# Editing a minibinder against a nucleotidyl transferase domain protein

The target is a polymerase nucleotidyl transferase domain-containing protein, represented by this sequence: MIKPKKIKVIIKRISEKIQREYRPQKIILFGSYAWGKPGRYSDIDLFIIKKTKARHIDRSIEIRKILTKENGMVGLDPIVYTPDETDHRLRIGDDFIRKIMAKGMVLYG

The starting design is an 82-residue minibinder: NVEEIIRVFSRTEGYQLTLNYLMKLIKKASAAYVEYRARKKIRSPLKKLAESGKVDPEGVELAVEVLAAELIKKAEEIVKKQ

The site on the target includes an acidic cluster (D43, D45 and D77), a hydrophobic patch (F30, I79, F96 and I97) and a helix bearing H56, I57, S60, I61 and R64. At the start, the binder's third helix lays A32, Y33 and Y36 against the patch and points K40 and R43 at the acids. Its fourth helix meets the target helix through E61, L62 and E65.

Every structure here, and every verdict on whether an edit helps, hurts or leaves binding alone, is computed rather than measured. Each round edits the working design, meaning the best binder so far, and is compared with it.

## 1. What does V66I do?

Prediction: The variant ranks about level with the starting design, which stays in place. Binder V66, on helix 4, only grazes target I57, and the larger isoleucine finds no lasting contact. The position seems to contribute little in this pose.

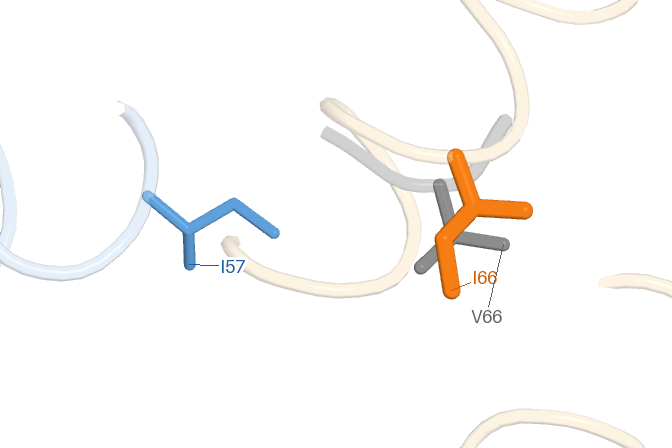
V66I beside target I57, with the old side chain in gray, the new one in orange and target residues in blue. Only one of the repeated predictions is pictured each time, with dashes for its possible hydrogen bonds; only those that persist from model to model count as bonds in the text.

## 2. What about L62I together with I78E?

Prediction: Predicted binding is essentially unchanged, and neither edit is kept. On helix 4, binder L62 rests against target I57, whereas isoleucine rests against target I61, plausibly an even trade of hydrophobic contacts. Binder position 78 has no consistent partner on the target as either isoleucine or glutamate.

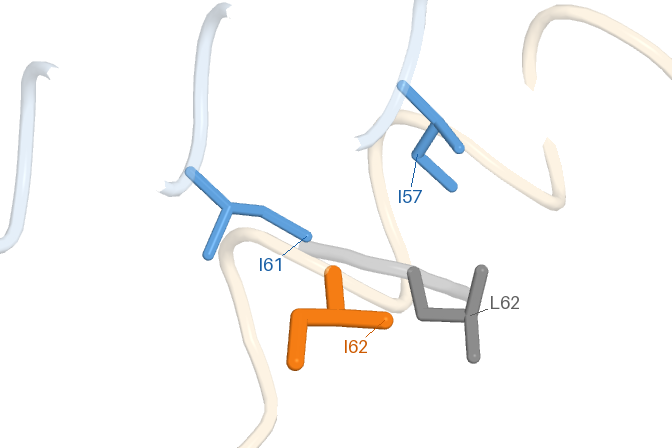
L62I with target I57 and I61.

## 3. How do K40F and R43I fare?

Prediction: The pair scores far below the working design. On helix 3, binder K40 forms salt bridges with target D43, D45 and D77, and binder R43 also pairs with D77. With both replaced, the binder cannot be placed reliably. Offering uncharged, greasy side chains to an acidic cluster is the likely problem, though the two edits cannot be judged separately.

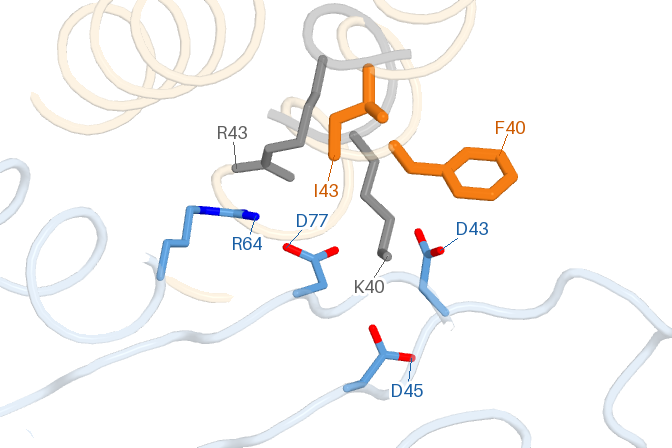
K40F and R43I with target D43, D45, R64 and D77.

## 4. What happens with A32N and E65V?

Prediction: This is a poorer predicted binder. Before the edits, binder A32 on helix 3 touches target I97, and binder E65 on helix 4 lies against target I57. Afterward the modelled arrangement is too uncertain for contacts to explain the result, and either edit could be responsible.

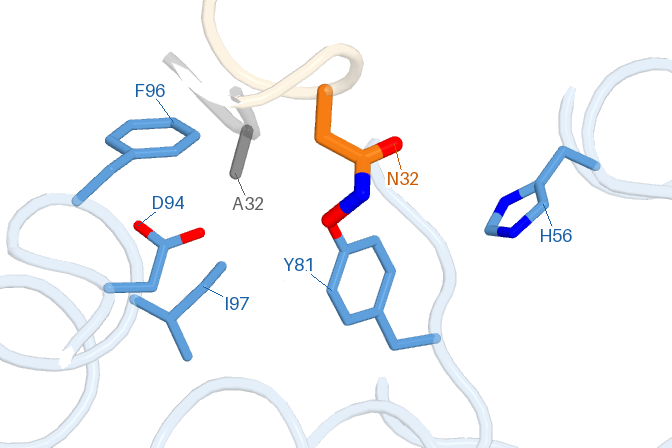
A32N among target H56, Y81, D94, F96 and I97.

## 5. What comes of R39M with E65S?

Prediction: The variant ranks far higher and becomes the working design. Binder R39, on helix 3, has no stable contact, but methionine settles onto target strand residues D77, P78 and I79. At binder position 65, serine gives up glutamate's contact with target I57, hydrogen bonds to target S60 and R64, and sits against I61 and R64.

Other contacts shift too. Binder A32 gains packing and a backbone hydrogen bond with target Y81, binder E35 gains a hydrogen bond to target H56, and binder E61 stops packing against target R64. A flexible hydrophobic side chain and a small polar one may together let the helices seat better, but neither edit can take the credit alone.

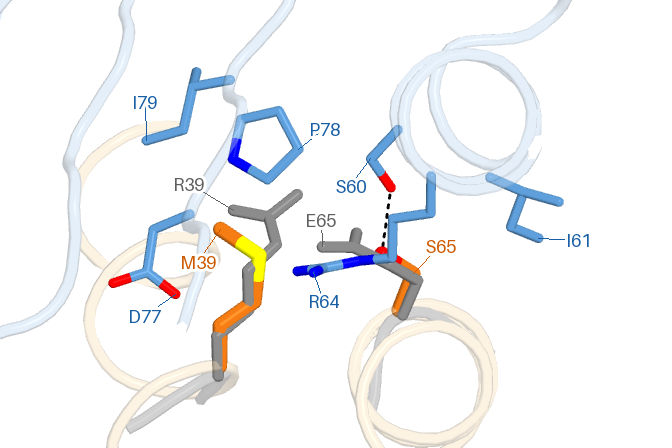
R39M and E65S with target S60, I61, R64, D77, P78 and I79, the old binder superimposed on the new pose.

## 6. How does M39K compare?

Prediction: Predicted binding is much weaker. Where binder M39 lies along target D77, P78 and I79, lysine only brushes S60, D77 and P78. Binder R43 and E61 also lose their packing against target G75. Lysine has similar reach, so its charged tip is probably what suits this surface poorly.

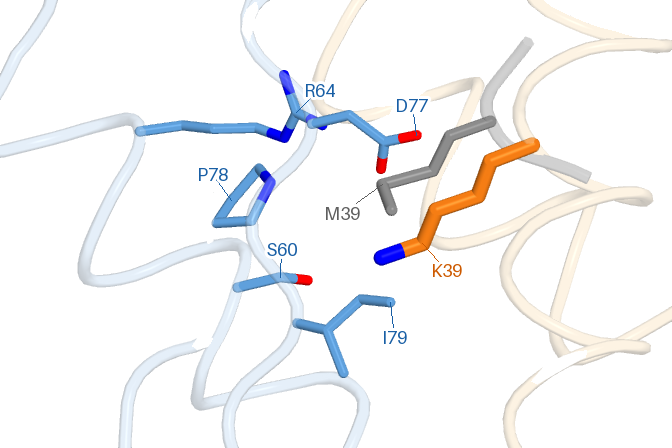
M39K with target S60, R64, D77, P78 and I79.

## 7. What is the effect of K40Y?

Prediction: The edit is predicted to destabilize the complex greatly. Binder K40's salt bridges to target D43, D45 and D77 give way to a glancing contact between tyrosine and D43. With no other edit involved, this points to a need for positive charge at the acidic cluster.

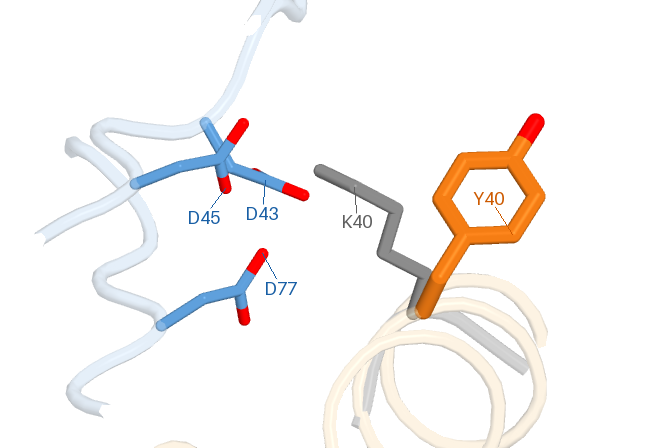
K40Y facing target D43, D45 and D77.

## 8. Where does R43K rank?

Prediction: It ranks lower than the working design. Like binder R43, lysine forms salt bridges with target D43 and D77 and a hydrogen bond to the backbone of target L76, but it misses the packing against target G75. Gains elsewhere, including a salt bridge from binder K47 to target D43, do not compensate. Arginine's broad, flat end appears to offer something beyond charge.

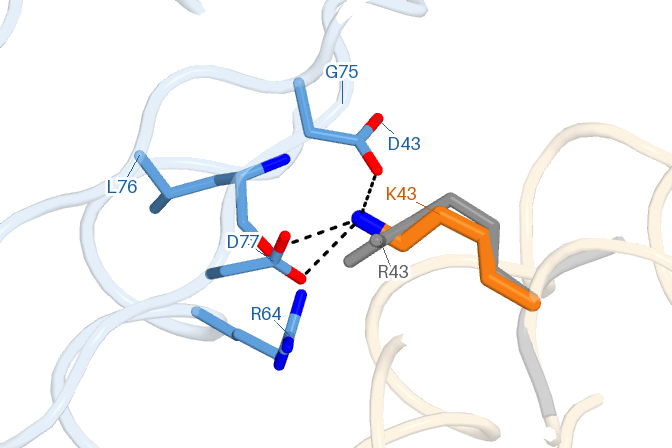
R43K with target D43, R64, G75, L76 and D77.

## 9. What does E61D change?

Prediction: The result is a poorer predicted binder. Aspartate keeps binder E61's salt bridge and backbone hydrogen bond with target R64. However, it loses the contact with target G75 and the hydrogen bond to the L76 backbone, bonding to target N71 instead. Elsewhere, binder Y36 and S65 lose hydrogen bonds to target D45 and S60, respectively. Glutamate's extra carbon probably lets it span R64 and L76.

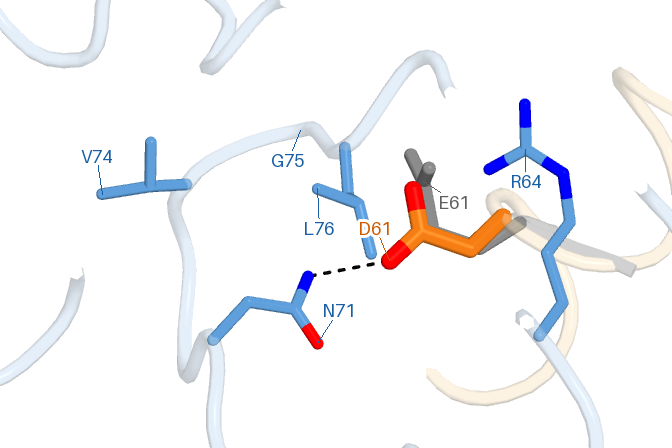
E61D with target R64, N71, V74, G75 and L76.

## 10. How does M39H fare?

Prediction: It scores far below the working design. Histidine hydrogen bonds to target R64 and still touches D77, but lacks methionine's contacts with target P78 and I79. A short, rigid ring seems unable to cover the strand as a flexible chain does.

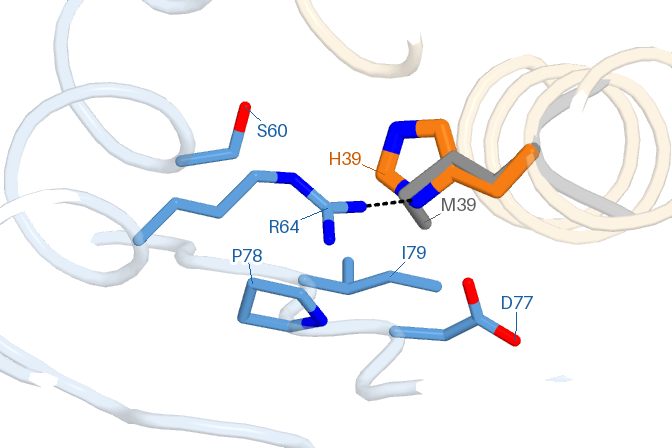
M39H near target S60, R64, D77, P78 and I79.

## 11. What happens with A69D?

Prediction: Predicted binding is stronger, and the edit joins the working design. On binder helix 4, alanine and aspartate both lie against target I57, while binder V66 loses a contact with target I61. These contacts do not explain the gain.

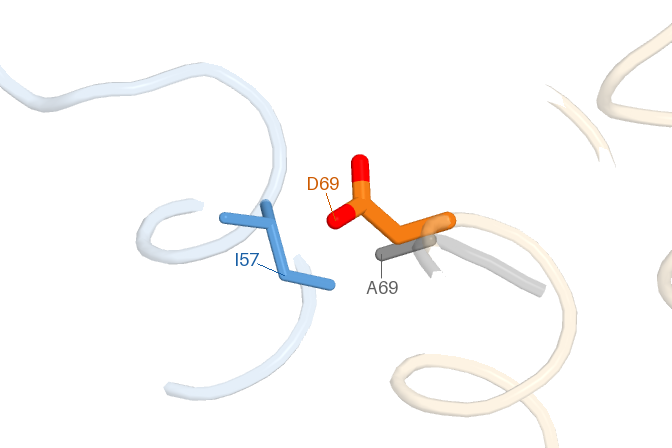
A69D beside target I57.

## 12. What does Y36W do?

Prediction: The edit is predicted to stabilize the complex and is carried forward. Binder Y36, on helix 3, sits against target F30, D45 and F96 and hydrogen bonds to D45. Tryptophan preserves all of that and also reaches target D77 and I79. Its larger ring likely fills more of the space where the hydrophobic patch meets the acids, while its ring NH can still donate a hydrogen bond.

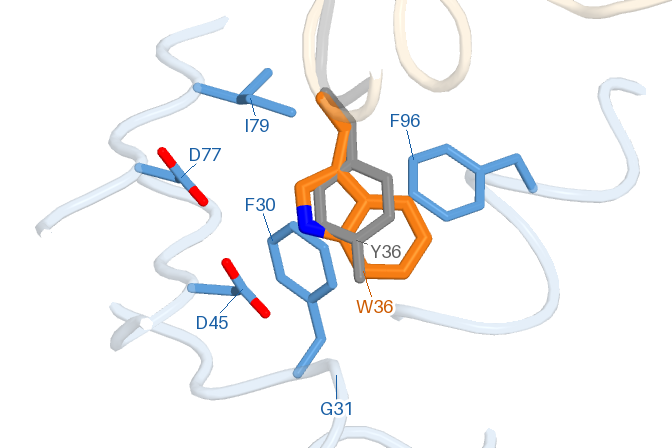
Y36W among target F30, G31, D45, D77, I79 and F96.

## 13. Where does M39I rank?

Prediction: It ranks lower, so methionine stays. Isoleucine retains the contact with target D77 but not those with P78 and I79, and binder E61 loses its hydrogen bond to the target L76 backbone. Hydrophobicity alone appears insufficient: the shorter, branched side chain probably lacks the reach.

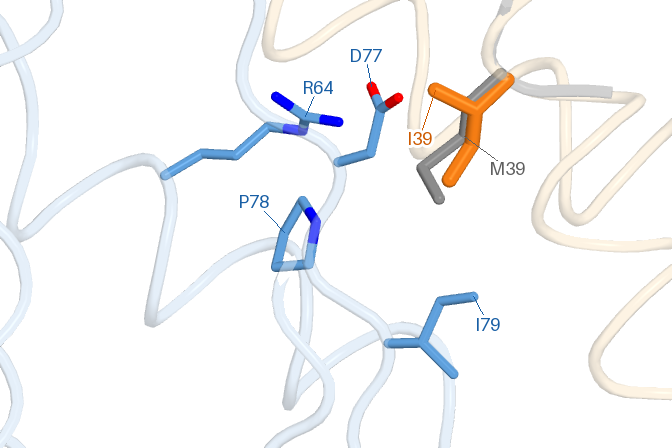
M39I with target R64, D77, P78 and I79.

## 14. What about M39K together with S65D?

Prediction: This is a much poorer predicted binder. Binder K39 touches target D77 and hydrogen bonds to the P78 backbone, but gives up methionine's packing against P78 and I79. Binder D65 replaces serine's hydrogen bond to target R64 with a salt bridge, and binder W36 loses contact with target I79. Round 6 suggests that lysine could account for the drop, leaving the effect of S65D itself unknown.

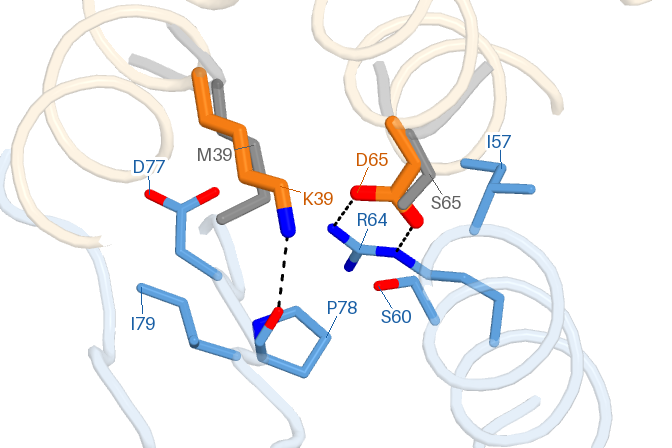
M39K and S65D with target I57, S60, R64, D77, P78 and I79.

## 15. What comes of R43W with L62K?

Prediction: The pair ranks far lower. In the working design, binder R43 engages target D43, G75, L76 and D77, and binder L62 leans on target I61. The variant has no dependable pose from which to read new contacts. Removing a charge beside the acids and adding one beside a hydrophobic residue could each do harm.

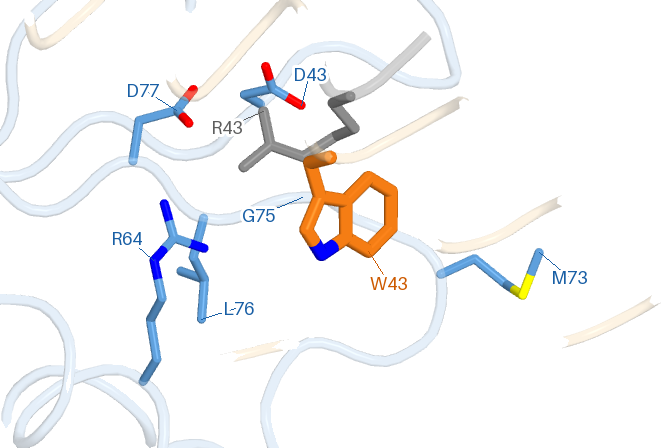
R43W with target D43, R64, M73, G75, L76 and D77.

## 16. What is the effect of R43Y?

Prediction: Predicted binding is far weaker. Tyrosine still lies against target G75, but arginine's salt bridges to target D43 and D77 disappear, as does its hydrogen bond to the L76 backbone. Binder E61 loses its bond to that backbone too. The edit removes a positive charge near target R64, yet any relief from repulsion seems small beside these losses.

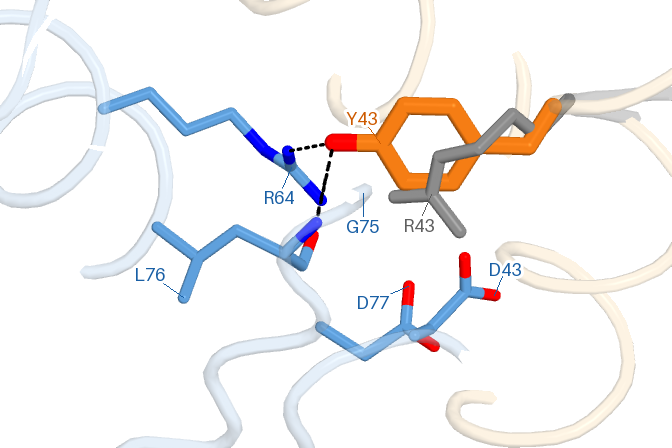
R43Y near target D43, R64, G75, L76 and D77.

## 17. How does A32W compare?

Prediction: It scores far below the working design. Binder A32 nestles against target Y81, F96 and I97, with a backbone hydrogen bond to Y81. Tryptophan adds contacts with target I79 and I100 and a hydrogen bond to D94, but the Y81 bond is lost, along with the one from binder S30 to target D94. The bulky ring may prevent a close backbone approach, so touching more of the target need not mean a better fit.

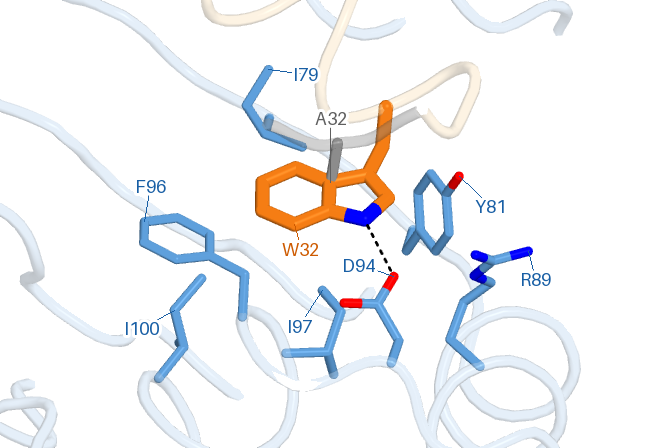
A32W among target I79, Y81, R89, D94, F96, I97 and I100.

## 18. What does E35D change?

Prediction: The edit is predicted to destabilize the complex severely. On binder helix 3, aspartate keeps glutamate's hydrogen bond to target H56 but no longer packs against H56 or I79. Binder A32 and M39 also lose touch with target I97 and I79, respectively. With the charge unchanged, side-chain length is the likely difference.

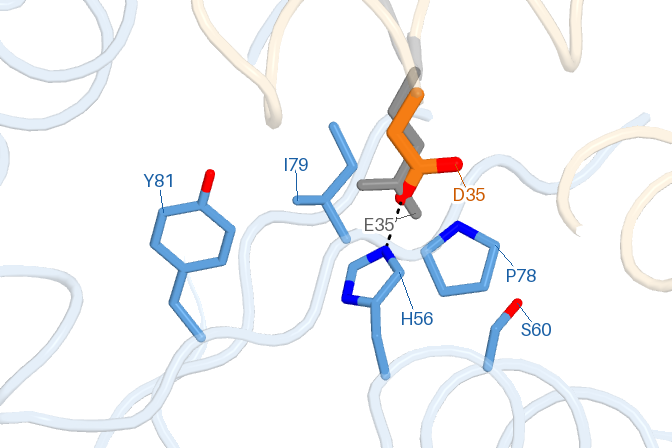
E35D with target H56, S60, P78, I79 and Y81.

## 19. How do R43S and E61A fare?

Prediction: The variant ranks far lower and is set aside. Binder S43 only skims target D43, without arginine's salt bridges. Binder A61 keeps the backbone hydrogen bond with target R64 but cannot form glutamate's salt bridge. Neither bonds to the target L76 backbone, and a new salt bridge from binder K47 to target D43 does not rescue the design. The loss of this polar network probably explains the drop, though each edit's share is unknown.

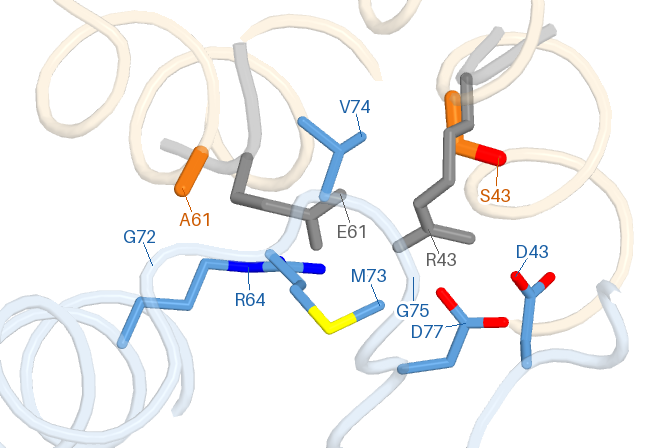
R43S and E61A with target D43, R64, G72, M73, V74, G75 and D77.

## What this target wants from a binder

The best design overall carries R39M, E65S, A69D and Y36W. It ranks far higher than the start, and its interface is predicted with confidence.

Its sequence is: NVEEIIRVFSRTEGYQLTLNYLMKLIKKASAAYVEWRAMKKIRSPLKKLAESGKVDPEGVELAVSVLADELIKKAEEIVKKQ

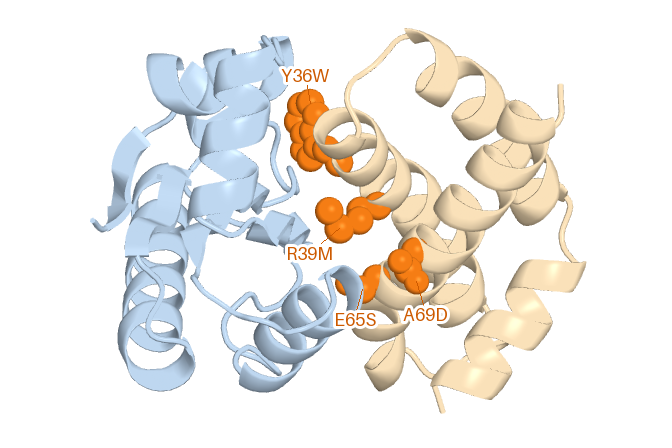
The whole final complex, with the target in pale blue, the binder in pale orange and side chains that differ from the start as orange spheres.

At the target's acidic cluster, the predictions favor positive charge from binder K40 and R43. Every variant that removes either charge ranks far lower, and even lysine falls short of arginine at 43. Nearby, they favor tryptophan over tyrosine at binder position 36, where it covers more surface and still bonds to target D45. At binder position 39 they favor a long, flexible, nonpolar side chain along target D77 to I79, with methionine ranking above lysine, histidine and isoleucine.

Size matters around this core. The predictions favor a small alanine at binder position 32, close to target Y81, and the full length of glutamate at binder positions 35 and 61, reaching target H56 and R64, respectively. Binder S65 suits target R64 in the model, although it arrives only alongside M39, and binder D69 is favored for reasons the contacts do not reveal. Binder S30, Y33 and L62 complete the interface at target D94, F96 and I61, but none is tested alone.

The edits to avoid, on these predictions, are those that neutralize binder position 40 or 43, put a polar or shorter side chain at 39, crowd position 32, or shorten the glutamates at 35 and 61.